A binder for this site on a predicted Zn-dependent hydrolase from Deinococcus faced a problem of mixed chemistry. Nonpolar side chains on several helices and a short loop lay among acidic and basic ones, and had to be covered without stranding buried polar groups. All structures and outcomes below were computed, and none was measured.

Target sequence: MGAGRELPEDYADILGVCDRLRQAQLTNAQTRWGSCTAGGVIRLHWALARAPREVAAYVSLHEAAHLLELNHSPRYWAHVTCHMPDHARWRGWLREHGPGLGRL

Starting antibody Fv: VH: EVQLVESGGGLVQPGGSLRLSCAASGFTLSKYPISWVRQAPGKGLEWVSVIGIFDNTYYADSVKGRFTISRHNSKNTLYLQMNSLRAEDTAVYYCARFYLLNEVWGQGTTVTVSS VL: DIVMTQSPSFLSASVGDRVTITCRASQGDSYNLAWYQQKPGKAPKLLIYANSALASGVPSRFSGSGSGTEFTLTISSLQPEDFATYYCQQYSSSGSVTFGQGTKLEIK

Co-folded model of the target and the binder:
Amino acid sequence: MGAGRELPEDYADILGVCDRLRQAQLTNAQTRWGSCTAGGVIRLHWALARAPREVAAYVSLHEAAHLLELNHSPRYWAHVTCHMPDHARWRGWLREHGPGLGRL
Amino acid sequence: EVQLVESGGGLVQPGGSLRLSCAASGFTLSKYPISWVRQAPGKGLEWVSVIGIFDNTYYADSVKGRFTISRHNSKNTLYLQMNSLRAEDTAVYYCARFYLLNEVWGQGTTVTVSS
Amino acid sequence: DIVMTQSPSFLSASVGDRVTITCRASQGDSYNLAWYQQKPGKAPKLLIYANSALASGVPSRFSGSGSGTEFTLTISSLQPEDFATYYCQQYSSSGSVTFGQGTKLEIK
Repeated sequence: MGAGRELPEDYADILGVCDRLRQAQLTNAQTRWGSCTAGGVIRLHWALARAPREVAAYVSLHEAAHLLELNHSPRYWAHVTCHMPDHARWRGWLREHGPGLGRL
Repeated sequence: EVQLVESGGGLVQPGGSLRLSCAASGFTLSKYPISWVRQAPGKGLEWVSVIGIFDNTYYADSVKGRFTISRHNSKNTLYLQMNSLRAEDTAVYYCARFYLLNEVWGQGTTVTVSS
Repeated sequence: DIVMTQSPSFLSASVGDRVTITCRASQGDSYNLAWYQQKPGKAPKLLIYANSALASGVPSRFSGSGSGTEFTLTISSLQPEDFATYYCQQYSSSGSVTFGQGTKLEIK
């Protein structure tokens, strides 16, 4: 199962930036579903394991695209869109159902 | 070298069926969304269908219910099953990987639907 | 679904001319508009993505601009190899793809 760690590595491979991905980790941060540091550390919230695979993939792609584009520029979003054209659906799913994933 | 090669086009009567293939080489097809795009003679480009990396599929309204996109991962091949064909389905059919760093299109395969 | 309308549908121009083609979208996503060039018998070639970003290997005489629902492709000094049909393209939020109807560019 690649929902936690393997999905960021898969997207770094797809985006041609494996050399920029230093580490993929799980997090319990309550303020966001994922992060990417300038040093190439991607963190995904553990609760994504309870979400649809597409949602975990969306968060992984969202963070891995920062290995190409630091800012949420049009170029950044073009990369996200071409690899997951329906990403807005999964972002919407997180907005609606995300608060419930961390319970219990 | 990254490449897509379509095949399976031909002449078919209205109401008939045809299966197109798109063989990928130089990359793992299942790691990318792959689309079928068609172009009728003398007309513009029309997107037909896409399959995502989790086998989620989407179709243009003009083909919904008649066409099925699928993928065989061990053969690294994409398919388009076309049923209940109509004259307006006559076109060159391309498969395409819309990847901004290296976008790839096939050469196309021609489908003609005529009585 | 997004409807993409290009104007003009047909354009005749001379080598060296500055050419503009307009694309209007029925709904806007200002960061994922692309432009394609297609020559007869060939697959389309990506020119511009993300409204204005030049694709790899594309000559700098091509430029894109616009946001919201109005976009333009500009060729600053038309060359003989630029005779082709040009398409704008955008993704919908559902993941479907829409092309404009095309603009055929011919040299006088």

Numbering ran sequentially along each chain, with binder residues marked heavy or light.

The first mutant combined light A50M and S94E. The alanine had rested against target P74 and R75, while the serine only grazed target D86. The prediction read as a large loss in affinity. No reliable complex emerged, so crowding by methionine and repulsion between glutamate and target D86 both remained conjectures.

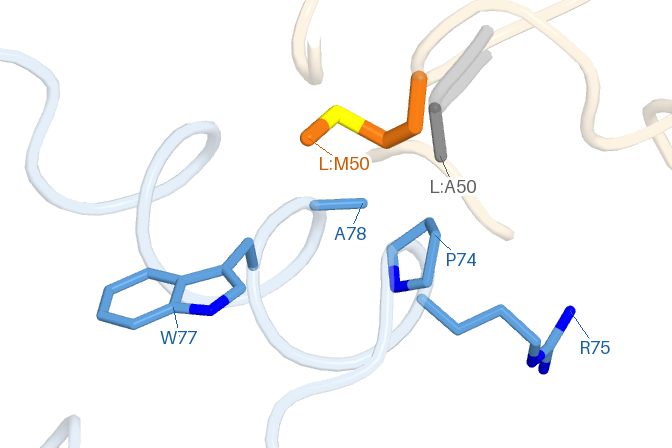
Light A50M beside target P74, R75, W77 and A78, with the old side chain gray, the new one orange and target residues blue. Each close-up shows one of several predicted models, with close polar atoms joined by dashes; some don't hold up in repeat predictions, and the text doesn't count them.

Light A53P replaced an alanine lying against target R75. Relative to the running best, still the starting design, it was predicted to bind about equally well. Proline kept that contact, suggesting that either compact side chain sufficed, and the mutation was not retained.

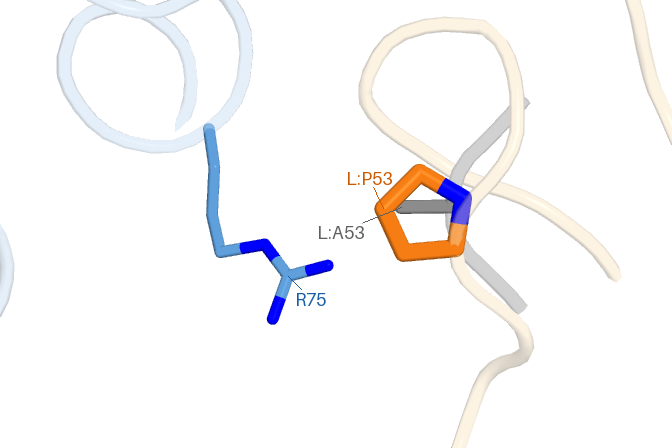
Light A53P beside target R75.

Heavy K31W was paired with light V97W. The lysine had formed a salt bridge with target D13 and touched I14, whereas the valine had no stable partner. The mutations were predicted to boost affinity, and both were carried forward. Heavy W31 lay against target R5, and light W97 reached target T81, C82 and P85. Light S93 also gained a backbone hydrogen bond with target H87. The newly covered surface may have outweighed the lost salt bridge, although neither tryptophan could be credited alone.

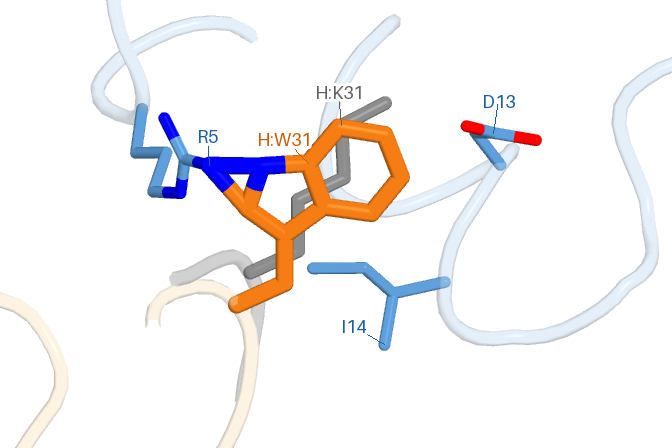
Heavy K31W with target R5, D13 and I14.

Light Y91F removed the hydroxyl from a ring contacting target C82. The model marked this mutant as a probably better binder, and it became the running best. Phenylalanine preserved the contact, and heavy V50 now met target P85. The hydroxyl had presumably been costly to bury in these largely nonpolar surroundings.

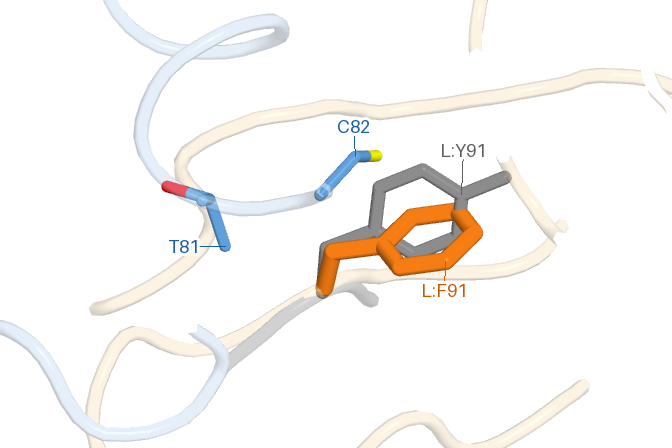
Light Y91F with target T81 and C82.

Heavy Y99S replaced a tyrosine that hydrogen-bonded to the backbone of target I14 and leaned on H83. Its computed effect on binding was strongly unfavorable. Serine lost the hydrogen bond and scarcely reached target H83. A hydroxyl alone was apparently insufficient without the ring that positioned it and supplied packing.

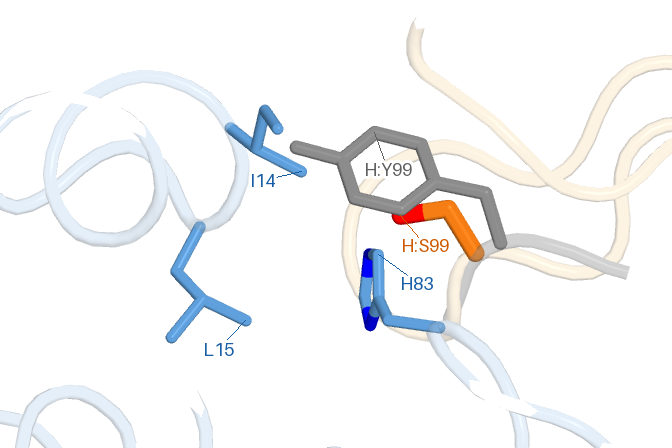
Heavy Y99S with target I14, L15 and H83.

Heavy D55P and L100T came together. The aspartate had hydrogen-bonded to the backbone of target G2, and the leucine had covered target A78, H79 and C82. The modelling pointed to a large loss in affinity. Proline made no lasting contact, while threonine kept target A78 and hydrogen-bonded to H79 but lost C82. Reduced nonpolar coverage, the missing bond to target G2 or a constrained loop could each have contributed.

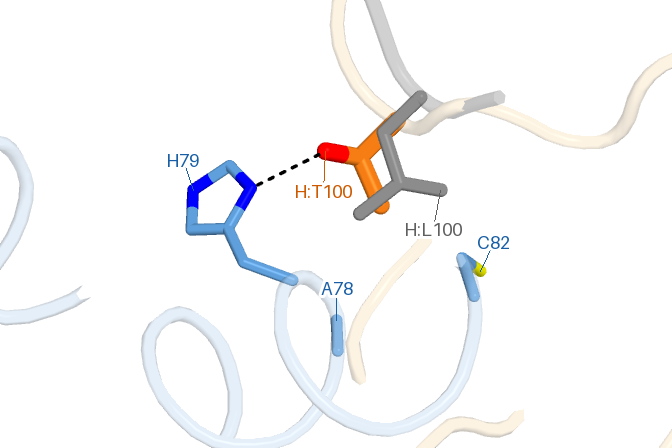
Heavy L100T with target A78, H79 and C82.

Heavy L100Q altered the same leucine, alongside light Y49R at a framework tyrosine that by then only brushed target R75. Relative to the running best, the mutant was expected to bind far worse. Glutamine still touched target A78, H79 and C82, and arginine found no steady partner. Preserved contacts may have concealed the cost of burying an amide, or the added positive charge may have been unwelcome near target R75.

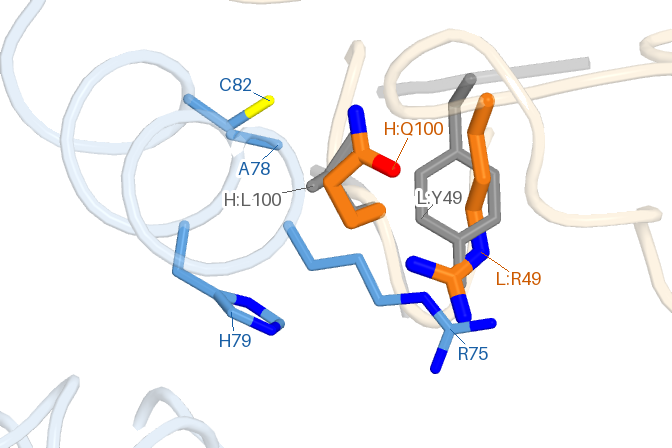
Heavy L100Q and light Y49R with target R75, A78, H79 and C82.

Heavy Y58L and light Y31V exchanged tyrosines for aliphatic residues. Heavy Y58 had contacted and hydrogen-bonded to target D86. Light Y31 had spanned target W77, T81 and H87 and hydrogen-bonded to R91. The mutations were predicted to compromise affinity severely. Leucine merely skimmed target P85, and valine lost stable contact altogether. Both lacked the reach and hydroxyl of tyrosine, a likely explanation, though their shares of the loss were unresolved.

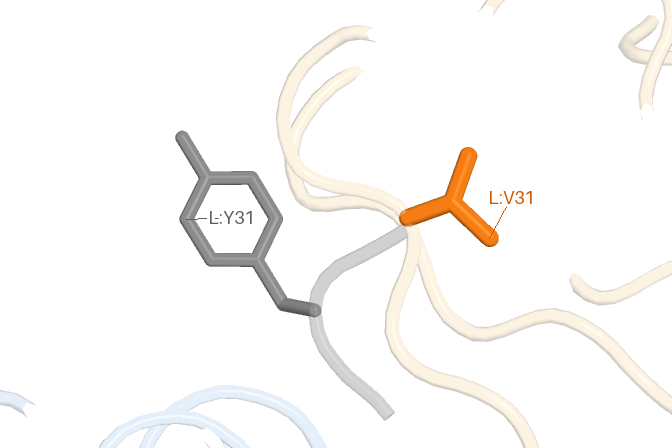
Light Y31V, with the old binder laid onto the new pose and no target residue near enough to draw.

Heavy G52Y placed a ring where glycine had made no consistent target contact. The calculation classed the mutant as a much worse binder. It yielded no dependable pose, so contacts could not explain the result, though a shortage of room was plausible.

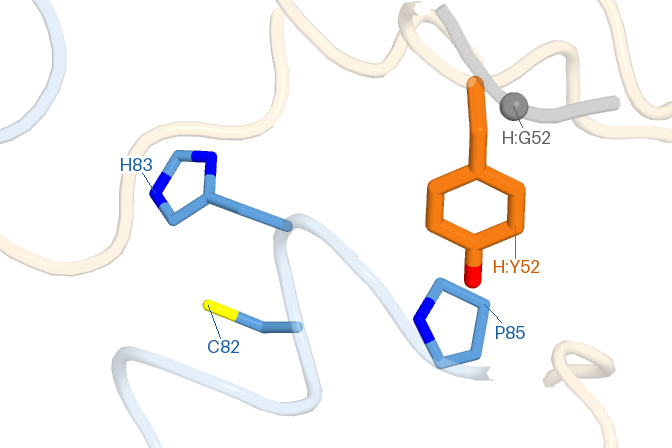
Heavy G52Y with target C82, H83 and P85.

Heavy Y99L was combined with light S92I. The tyrosine had engaged target H83 and the I14 backbone, and the serine had lightly touched target T81 and P85. The predicted effect was highly unfavorable for binding, and the complex could not be placed with confidence. Leucine could not have supplied the tyrosine's hydrogen bond, consistent with heavy Y99S, but the isoleucine may also have mattered.

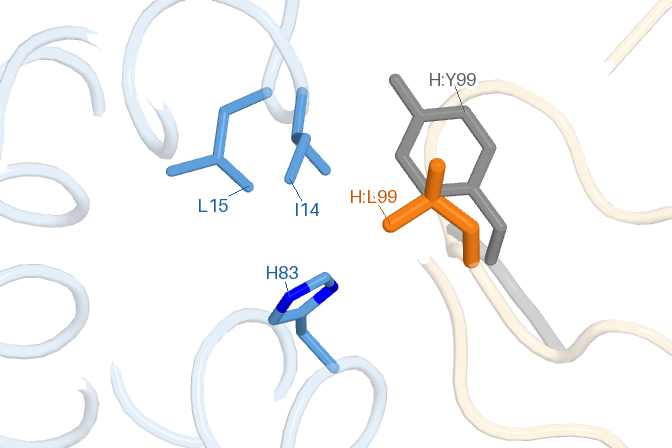
Heavy Y99L with target I14, L15 and H83.

Heavy P33D and I53F changed a proline seated on target H83 and P85 and an isoleucine touching target Y11. The prediction indicated a steep drop in affinity. Without a trustworthy pose, a charge introduced beside target P85 could not be distinguished from excess phenylalanine bulk as the cause.

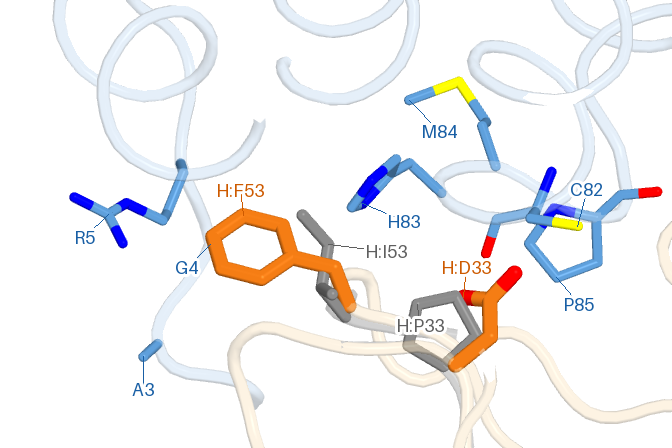
Heavy I53F and P33D laid onto the earlier design's pose, with target A3 to R5 and C82 to P85.

Heavy P33Y changed that proline again, together with light S94G at a serine whose backbone hydrogen-bonded to that of target P85. Against the running best, modelled binding was far weaker. Again no reliable arrangement emerged. Both substitutions of heavy P33 were compatible with a need for its compact, rigid ring, but neither isolated it.

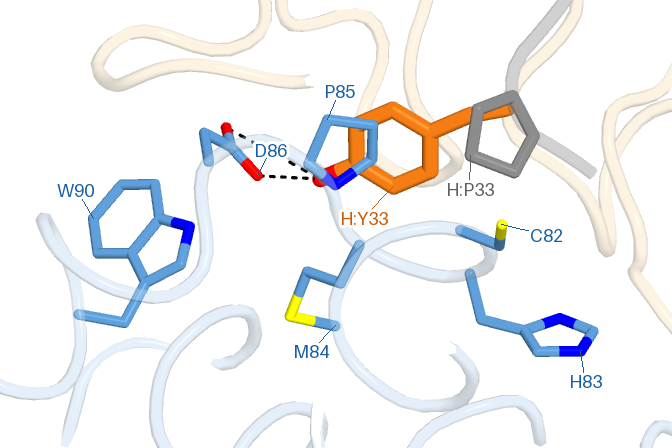
Heavy P33Y with target C82 to D86 and W90.

Heavy L100T was next paired with light S92F. The leucine had covered target A78, H79 and C82, while the serine had made only glancing contact with target T81 and P85. The mutations sharply compromised predicted affinity and left the pose uncertain. Lost nonpolar packing and crowding at light position 92 were both possible reasons.

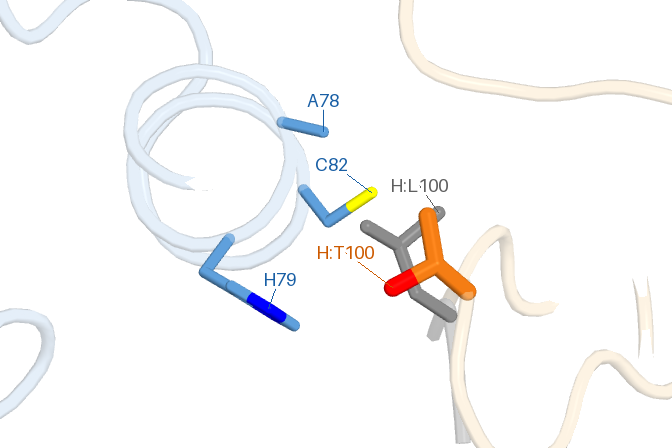
Heavy L100T beside target A78, H79 and C82.

Heavy I53R accompanied light S93G. The isoleucine had touched target Y11, and the serine had engaged target H87 and A88 through packing and backbone hydrogen bonds. The model identified a probably better binder, which became the running best. Arginine formed a salt bridge with target D10, and glycine kept the backbone bonds, although heavy-chain contacts with target G4, R5 and E6 disappeared. Charge pairing or an easier backbone fit might have accounted for the gain.

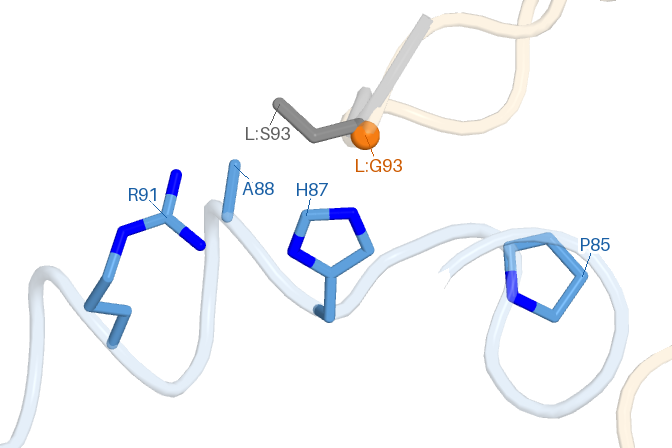
Light S93G with target P85, H87, A88 and R91.

Heavy F98L and L101M altered a phenylalanine that grazed target C82 and a leucine resting on target H79. The computed effect was unfavorable for binding. Heavy L98 remained marginal, and heavy M101 made no steady contact. New contacts elsewhere, including a hydrogen bond from heavy Y99 to target H83, apparently did not offset the lost packing or a change in loop support.

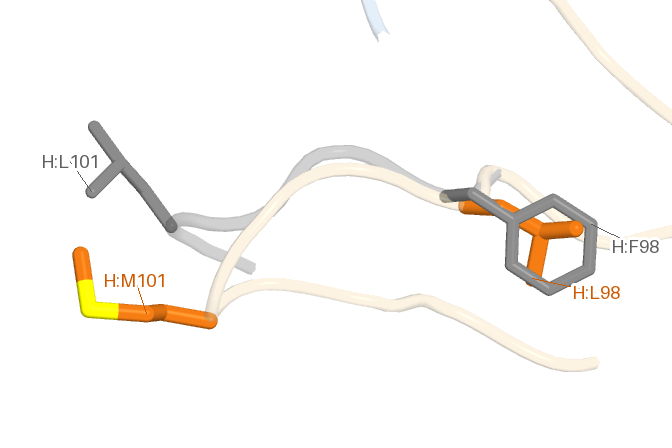
Heavy L101M and F98L, with the old binder laid onto the new pose and no target residue near enough to draw.

Heavy N102R and light S52D introduced charges at positions without stable target contacts. The prediction suggested no real difference in affinity, and neither was kept. The new side chains also found no target partner, probably remaining in solvent.

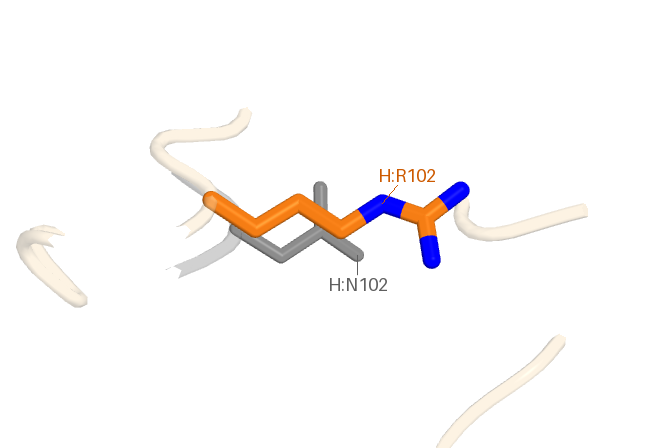
Heavy N102R, with no target residue near enough to draw.

Heavy R53K and L100I changed the arginine paired with target D10 and the leucine over target A78, H79 and C82. Relative to the running best, the mutant was predicted to bind about the same and was not adopted. Lysine traded the salt bridge for packing against target E6, while isoleucine preserved the leucine's contacts. Unless opposing effects cancelled, the salt bridge was replaceable and a similarly sized hydrocarbon suited heavy position 100.

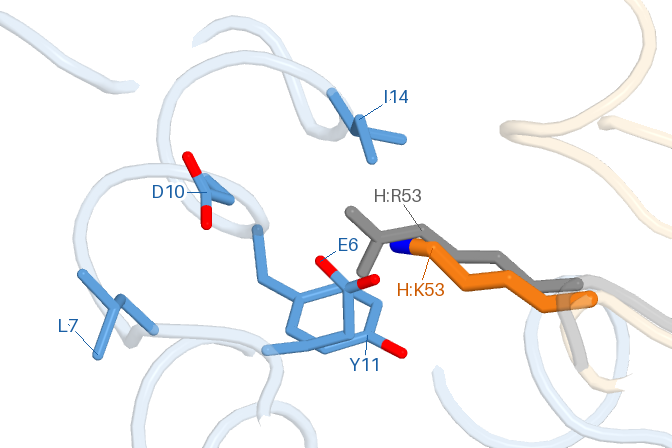
Heavy R53K with target E6, L7, D10, Y11 and I14.

Heavy G52Y was tried again in the updated running best, where the glycine just reached target P85. The mutation was predicted to compromise affinity. Tyrosine settled against target H83 and P85, but heavy Y32 lost the former, and heavy P33 and V50 lost the latter. Heavy R53 gained a salt bridge with target E6 while approaching the like charge of target R53. The ring seemed to win its contacts by displacing its neighbors.

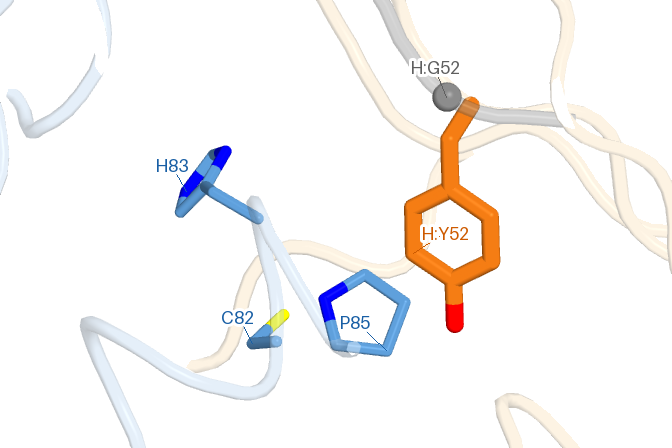
Heavy G52Y beside target C82, H83 and P85.

The best design overall carried heavy K31W and I53R with light Y91F, S93G and V97W. It was predicted to bind far better than the starting design, and its interface was modelled with confidence.

Final sequence: VH: EVQLVESGGGLVQPGGSLRLSCAASGFTLSWYPISWVRQAPGKGLEWVSVIGRFDNTYYADSVKGRFTISRHNSKNTLYLQMNSLRAEDTAVYYCARFYLLNEVWGQGTTVTVSS VL: DIVMTQSPSFLSASVGDRVTITCRASQGDSYNLAWYQQKPGKAPKLLIYANSALASGVPSRFSGSGSGTEFTLTISSLQPEDFATYYCQQFSGSGSWTFGQGTKLEIK

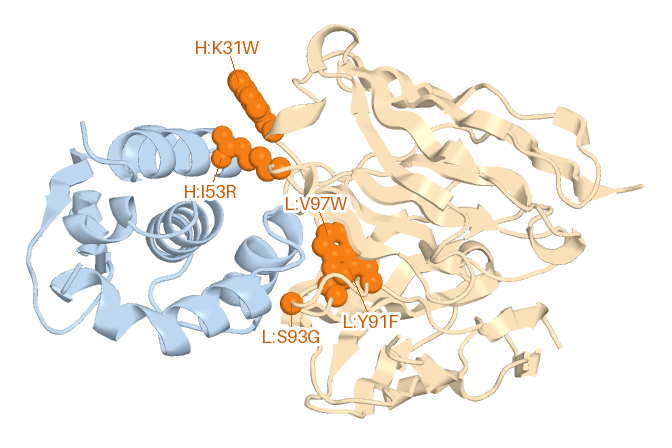
The whole final complex, with the target pale blue, the binder pale orange and side chains that differ from the start as orange spheres.

Taken together, the predictions favored close nonpolar coverage of the target from A78 to P85. This came from leucine or isoleucine at heavy 100, leucine at heavy 101, proline at heavy 33, phenylalanine at light 91 and tryptophan at light 97. Around that core they favored tyrosines able both to pack and to hydrogen-bond: heavy Y99 at target H83 and the I14 backbone, heavy Y58 at target D86, and light Y31 at target W77 and R91. Backbone bonds from light 93 to 95 held target P85, H87 and A88. At the rim, the preferred design placed tryptophan at heavy 31, finally against target I14, and a basic residue at heavy 53 near target E6 and D10.

Single mutations gave the firmest guidance, favoring phenylalanine over tyrosine at light 91, tyrosine over serine at heavy 99, and glycine over tyrosine at heavy 52. More tentatively, the predictions for paired mutations argued against polar residues at heavy 100, replacement of heavy P33 or the hydrogen-bonding tyrosines, and added bulk at light 50 or 92.